Designing a nanobody against TnpV

The surface this nanobody covers on TnpV, a protein from Gemmiger, is mostly helical, with acidic and polar side chains lying beside hydrophobic ones. The structures and binding effects we discuss are all predictions, and nothing has been measured.

Here is the target: MDMTNLNGYLVPKMAMKETHRPPVGRIGLQREKFLQENHSLLYDKMLLDGTLYSDLKQTEQRYWEQVEQTITKLLVSNPAPDKNNDPLGWTAHMNSLQAQAAELAMPIVTSL

Here is the starting nanobody: EVQLVESGGGLVQAGGSLRLSCVASGIGSSLDYAAWYRQPPGNERDWVATITPSSIRYADSVKGRFTVSRDNAKNTLYLQMNSLEPEDTATYYCWDIREFIWGQGTLVTVSS

Backbone model:
């Protein structure tokens, strides 16, 4: 098997032929940590059968879609003050909505 | 610092077209989970469209007339607006959902 150097590690050349795929983001890394710490047998299975990356990316997508949908609903029921007239109030309001949306989306990261 | 800068707004007659751009600058923003919102004069901010890596969704009021796209090489989100109506008059904002960053907006005025 042909090998090549990647950042100081020897890796198979076949692995270098894959098209670029986006790295796992912060939410996906949080799910990976959760699986490693709480469901290590499932984590090992996902590594062995090659399904881990897709699980982490699907989790990220569901998380951010939930965040967006929650913010949209909250803005209808609880509108923000005008940003130009009250920029500090707008910032505080939007930060509060972000925190609520993140809290509601977190079970996605830890679900089986 | 990540900043979002919208451009492409202006005055257009009803039935016309405009293409808005949102350029993300700085480290950390890829606009992979992003949205367009708009704020009509004297009114609250309304959702227009959301793009994720796997989906695009539109508000009913713009479906079929507006198209969102993204150029990953330029880190730019686009909003193609066709068949514009006076009711589309608003300041249009770009939102990076993951970084929770909003642009400053670009004004679109549609005259009768």
């Amino acid at each position: 098997m042909d090998m090549t150097n990647l950042n100081g590690y020897l890796v198979p050349k076949m692995a270098m032929k894959e098209t670029h795929r986006p790295p796992v983001g912060r939410i996906g890394l949080q799910r990976e940590k959760f699986l490693q710490e709480n469901h290590s047998l499932l984590y090992d299975k996902m590594l062995l059968d090659g399904t881990l990356y897709s699980d982490l990316k699907q989790t990220e997508q569901r998380y951010w879609e939930q965040v967006e949908q929650t913010i949209t609903k909250l803005l209808v029921s609880n509108p923000a003050p005008d940003k130009n007239n009250d920029p500090l109030g707008w910032t505080a309001h939007m930060n509060s909505l972000q925190a609520q949306a993140a809290e509601l989306a977190m079970p996605i990261v830890t679900s089986l | 610092e990540v900043q979002l800068v919208e451009s492409g707004g202006g005055l257009v007659q009803a039935g016309g077209s405009l293409r808005l751009s949102c350029v993300a600058s700085g480290i950390g923003s890829s606009l992979d989970y992003a949205a367009w919102y708009r704020q009509p004069p004297g009114n609250e901010r309304d959702w227009v469209a959301t793009i994720t890596p796997s989906s695009i969704r539109y508000a009913d009021s713009v479906k079929g007339r507006f198209t969102v796209s993204r150029d990953n090489a330029k880190n730019t989100l686009y909003l193609q607006m066709n068949s514009l109506e006076p009711e589309d008059t608003a300041t249009y904002y770009c939102w990076d959902i993951r970084e929770f960053i909003w642009g400053q907006g670009t004004l679109v005025t549609v005259s009768s």

Numbering runs sequentially along each chain, without an antibody scheme. Mutations are always in the binder. Each candidate is built from, and compared with, the best design so far, which we call the reference.

We begin with T50G in CDR2, where the threonine lies against target E68 and hydrogen bonds to it. The result is a large predicted loss, and no reliable binding pose emerges. Glycine has no side chain, so losing both the hydroxyl and the packing is the likely cause.

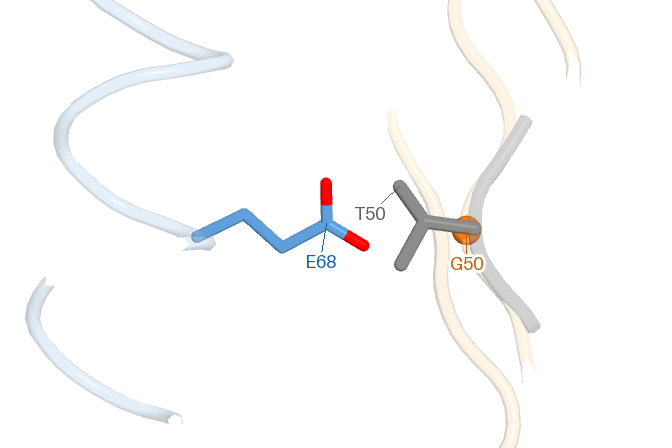
T50G beside target E68, with the old side chain in gray, the new residue in orange and the target in blue. Each close-up shows one of several predicted models, with close polar atoms joined by dashes; a bond that most other predictions lack is treated as absent in the text.

Take T50K+P53T+R98Y. Besides the same threonine, this replaces a CDR2 proline with no steady contact and a CDR3 arginine resting on target W64. Predicted affinity falls sharply, and the pose is uncertain. Lysine might seem a natural partner for target E68, but three simultaneous mutations cannot test that idea.

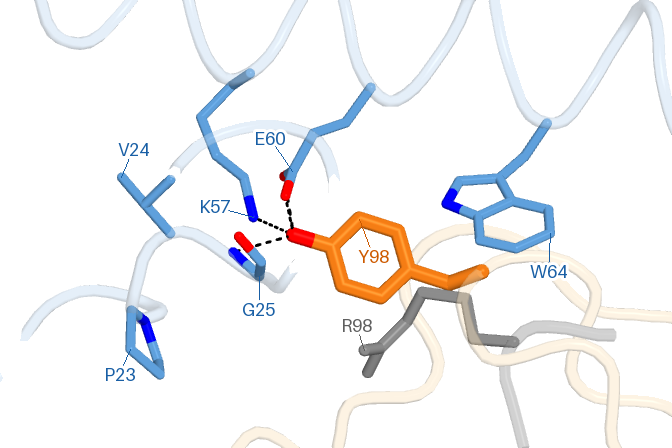
R98Y near target P23, K57, E60 and W64.

Next is Y33H+I97E+F100S. In CDR1, Y33 touches target Q61 and W64 and hydrogen bonds to the Q61 backbone. In CDR3, I97 meets target E68, and F100 meets target I71, M94 and Q98. The combination is predicted to be very harmful, with no dependable pose. An acid beside target E68 and the loss of hydrophobic bulk could both contribute.

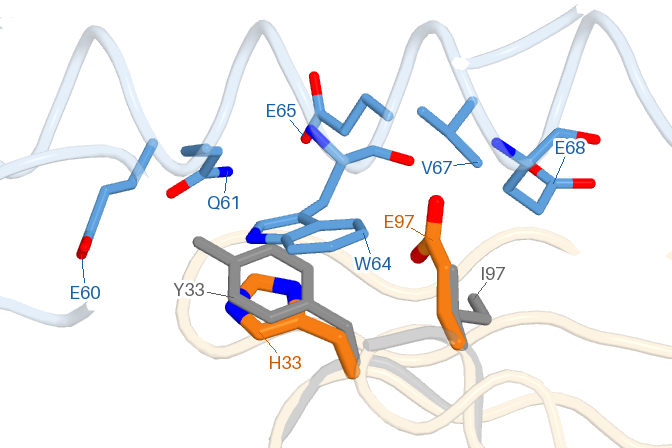
I97E and Y33H laid onto the reference pose, near target Q61, W64 and E68.

In T52I+W95L+F100Y, that phenylalanine changes along with T52, which hydrogen bonds to target Q61 and touches E65, and W95, which lies against target E68 and I71. We get a large predicted loss. The binder cannot be placed with confidence, and we cannot single out a cause.

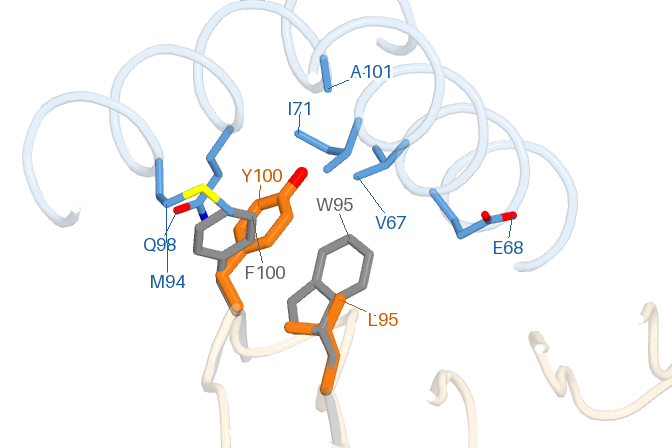
F100Y and W95L laid onto the reference pose, near target E68, I71, M94 and Q98.

Y33V changes only the tyrosine against target Q61 and W64. Predicted affinity falls steeply, again without a trustworthy pose. Valine probably lacks the reach to cover the tryptophan, and its side chain cannot hydrogen bond.

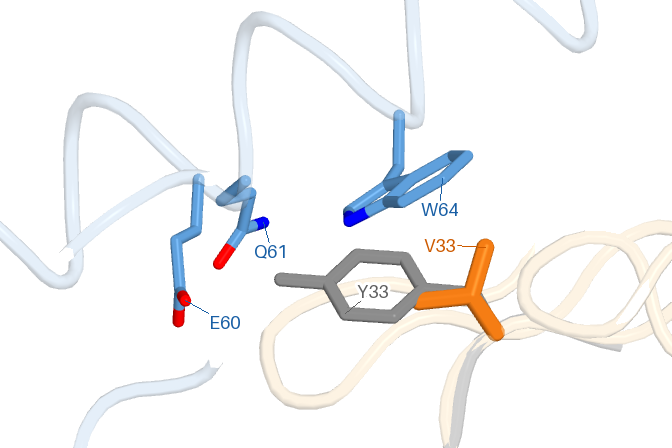
Y33V laid onto the reference pose, near target E60, Q61 and W64.

T50L+S54V+I97V alters two residues touching target E68, plus a CDR2 serine that hydrogen bonds to target Q61. This is predicted to be very harmful, and the pose is unresolved. Two hydroxyls disappear together, which may matter on such a polar stretch.

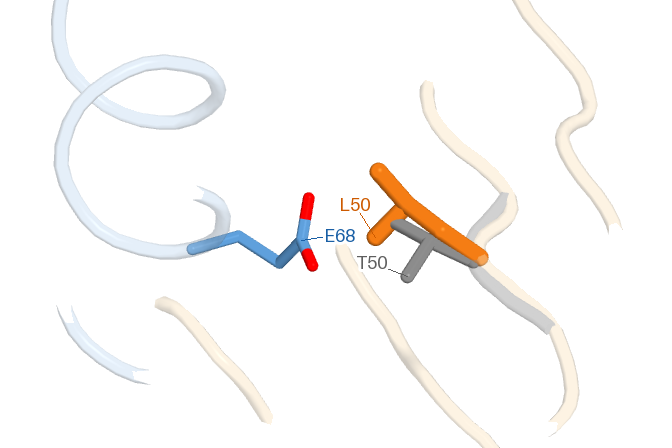
T50L laid onto the reference pose, beside target E68.

Now consider S55R, at a CDR2 serine that only grazes target Q61 and E65. The mutation is predicted to be helpful, and this candidate becomes the reference. Arginine forms a salt bridge with target E65, probably because it has the length and charge that serine lacks. Meanwhile, binder F100 moves from target I71 and M94 toward W64 and V67.

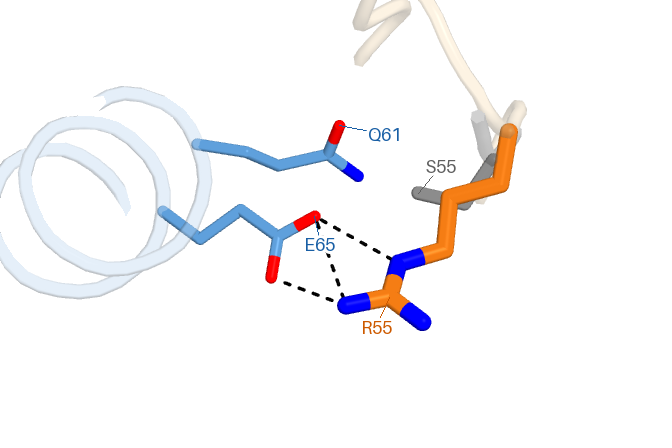
S55R near target Q61 and E65.

On that background comes D32Y+S54L+R98E. D32 in CDR1 has no steady contact, S54 hydrogen bonds to target Q61, and R98 rests on target W64. Predicted affinity rises, and all three are carried forward. Y32 reaches a target loop, touching H20, P22 and P23 and hydrogen bonding to H20. L54 lies against target Q58 and Q61, with a backbone hydrogen bond to Q61. E98 stays on target W64 and makes a backbone hydrogen bond to R26, while binder Y33 picks up target E60. Broader coverage may explain the gain, though the credit belongs to the set.

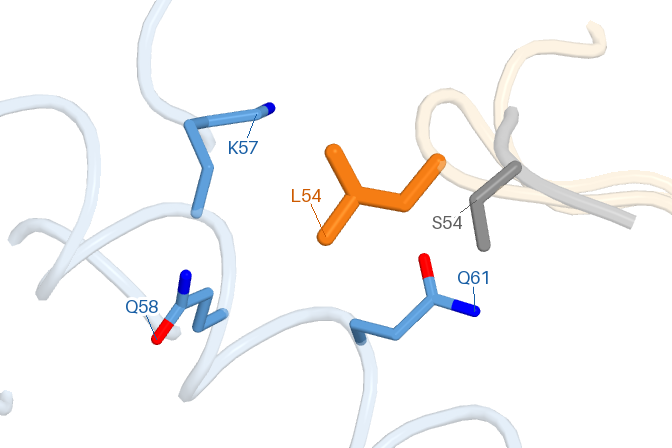
S54L near target K57, Q58 and Q61.

We then take W95L alone, at the CDR3 tryptophan that started out against target E68 and I71. It brings a predicted gain and joins the reference. Leucine itself has no steady target contact, but binder F100 leaves target W64 and returns to I71 and M94, and framework W102 reaches target L75. Removing bulk may let these neighbors settle better. Notice that the same mutation appeared in an unfavorable trio, on an earlier background.

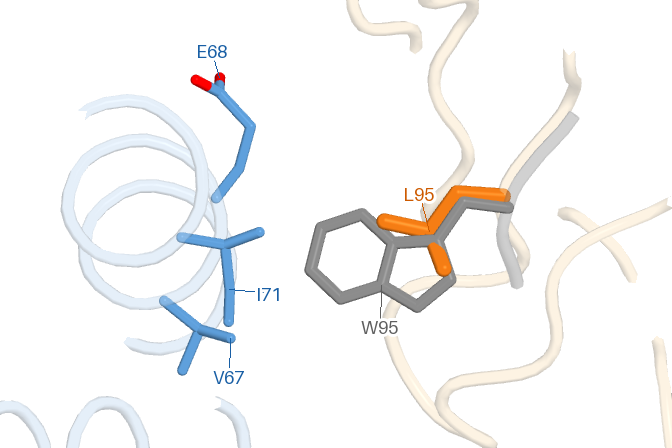
W95L near target V67, E68 and I71.

The next candidate is Y33Q+T52N+R55I. Here Y33 covers target E60 and W64, T52 hydrogen bonds to target Q61, and R55 pairs with target E65. The predicted loss is large. Q33 keeps only target W64, N52 brushes target Y9, and I55 touches target Q61 with no salt bridge. Binder T50 and L54 also lose contacts, so the damage may be spread across CDR2.

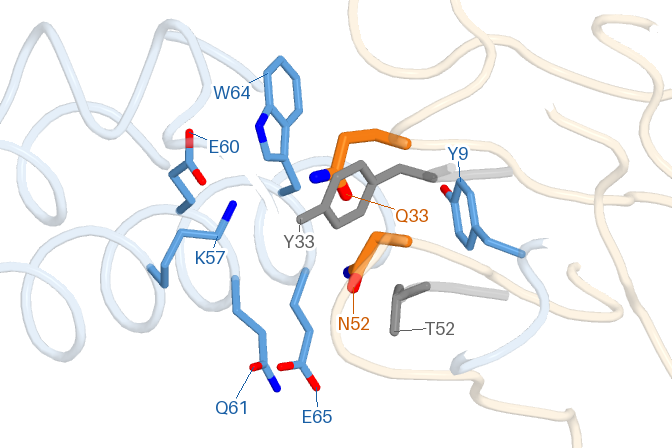
Y33Q and T52N near target Y9, E60, Q61 and W64.

R57S replaces the CDR2 arginine that forms a salt bridge with target E68. It is predicted to be harmful, though less so than the preceding candidate. Serine makes no steady contact, and binder T50 loses its packing on that glutamate. Framework Y37 gains a hydrogen bond to target E68, which apparently cannot replace the charge pair.

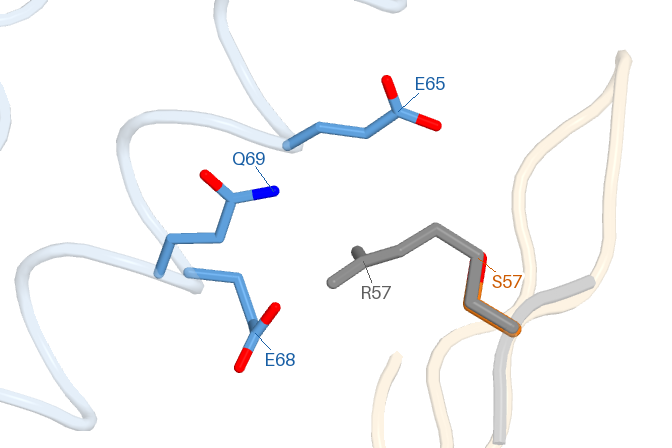
R57S near target E65, E68 and Q69.

With P53V+R57F+F100S, that arginine changes alongside P53, now touching target P22, and F100, on target I71, M94 and Q98. Predicted affinity falls a long way, and no convincing pose remains. Giving up a salt bridge and a hydrophobic contact together is a plausible explanation.

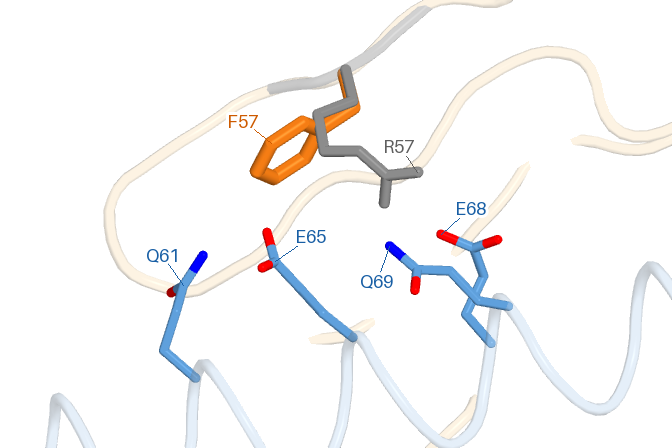
R57F laid onto the reference pose, near target E65, E68 and Q69.

Y32H+P53F+E99D changes the two residues on the target's proline loop, and a CDR3 glutamate now paired with target R26. A large predicted loss follows. Neither H32 nor D99 holds a steady contact, and binder L54 leaves target Q58. F53 touches target P22 and K57 and makes a backbone hydrogen bond to N7, evidently without compensating. Aspartate may be too short for the salt bridge, but it is not tested alone.

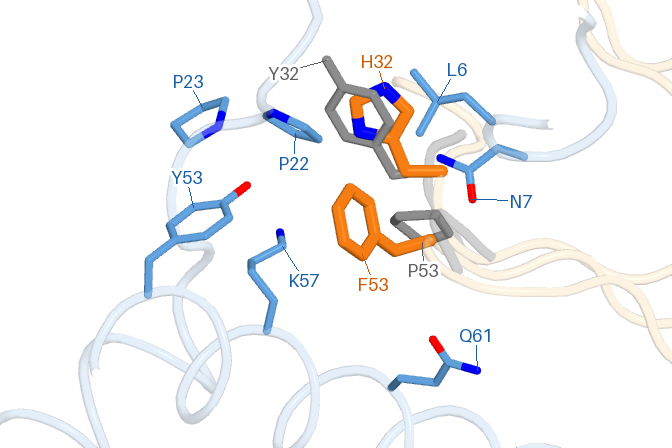
P53F and Y32H near target N7, P22, P23 and K57.

In Y33K+E99W+F100Y, the outgoing residues touch target E60 and W64, target R26, and the target patch around I71, respectively. The set is predicted to be very harmful, leaving the pose in doubt. It removes both an aromatic partner for target W64 and the acid facing R26, and either could matter.

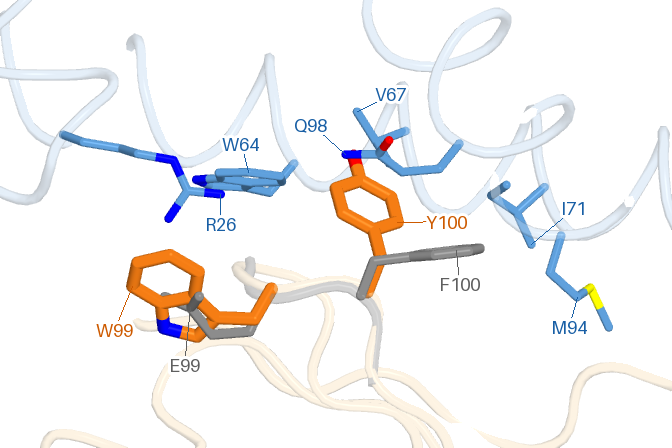
F100Y and E99W laid onto the reference pose, near target R26, I71, M94 and Q98.

T50L by itself replaces the threonine hydrogen bonded to target E68. Predicted affinity falls sharply. The binder shifts, putting L50 against target D44, while binder L54, I97 and E99 lose contacts with target Q58, E68 and R26, respectively. A larger side chain without a hydroxyl seems a poor match for the original site.

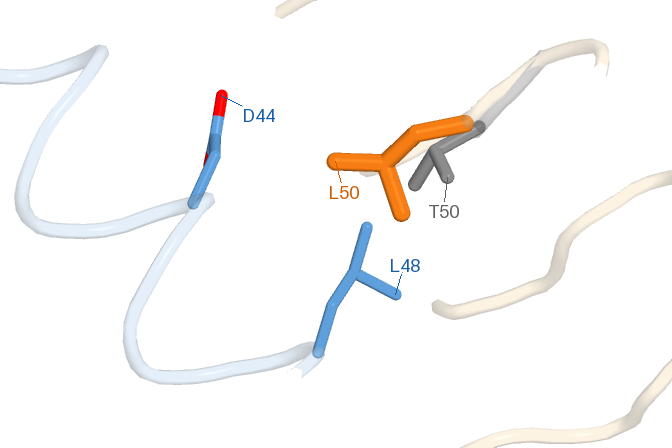
T50L near target D44 and L48, with the old binder laid onto the new pose.

Y32M changes the tyrosine lying on target P22 and P23. This is predicted to be harmless but no improvement, so tyrosine stays. Methionine only skims target P22, binder P53 loses that proline, and binder Y33 gains target Q61. The ring's packing therefore appears dispensable here.

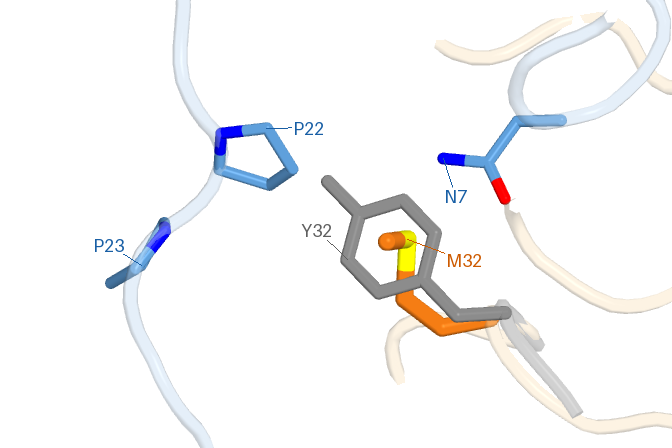
Y32M near target N7, P22 and P23.

F100Y alone adds a hydroxyl to the ring against target I71, M94 and Q98. Predicted affinity is essentially unchanged, and the reference keeps phenylalanine. Tyrosine preserves those contacts and hydrogen bonds to the backbone of target M94, while binder W102 loses target W90. The two effects may cancel.

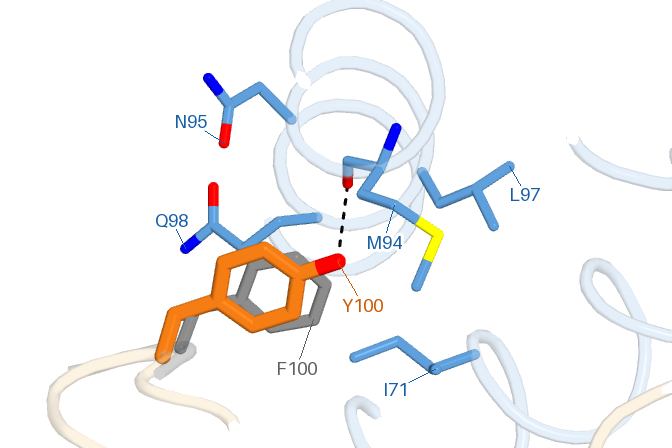
F100Y near target I71, M94 and Q98.

T50W puts tryptophan in place of the threonine that bonds to target E68. The predicted loss is large. W50 lies against target E65 instead, binder R57 loses its salt bridge, and binder L54 and Y37 each lose a contact, although Y37 gains a hydrogen bond to target E68. Smaller and larger replacements all fare badly, suggesting that threonine's size and hydroxyl suit this spot.

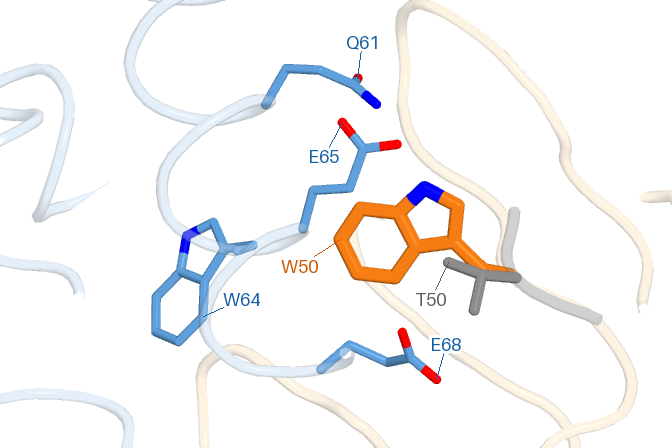
T50W near target Q61, W64, E65 and E68.

The best design overall is thus D32Y+S54L+S55R+W95L+R98E, with a large predicted gain over the start and a confidently modeled interface.

Its sequence is: EVQLVESGGGLVQAGGSLRLSCVASGIGSSLYYAAWYRQPPGNERDWVATITPLRIRYADSVKGRFTVSRDNAKNTLYLQMNSLEPEDTATYYCLDIEEFIWGQGTLVTVSS

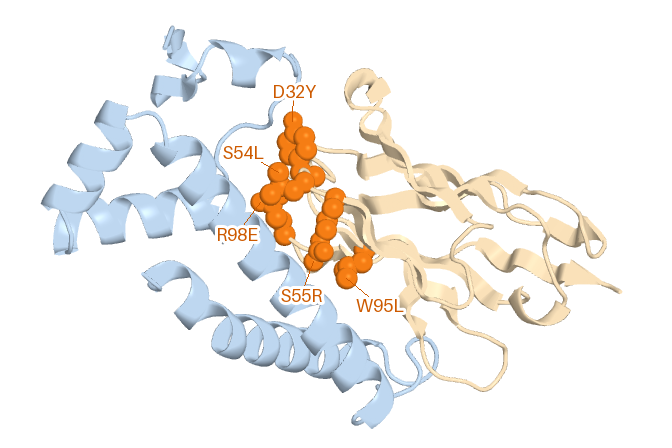
The final complex, with the target in pale blue, the binder in pale orange and the mutated side chains as orange spheres.

So what does this target want? The predictions favor meeting its acidic helix with matching partners: binder R55 for target E65, and binder R57 and the small, hydroxyl-bearing T50 for target E68. They favor the aromatic Y33 against target W64, and either phenylalanine or tyrosine at binder position 100 against target I71 and M94. On the improved background, leucine is preferred to tryptophan at binder position 95, while position 32 accepts tyrosine or methionine.

Binder T52 and L54 at target Q61, and binder E99 at target R26, are worth keeping, although that evidence comes only from combined mutations. Framework Y37, W47 and W102 complete the modeled interface around target T72, L75 and W90, but are untested. Above all, the predictions argue against replacing binder T50, shrinking Y33 to valine, or giving up the positive charges that face the target's glutamates.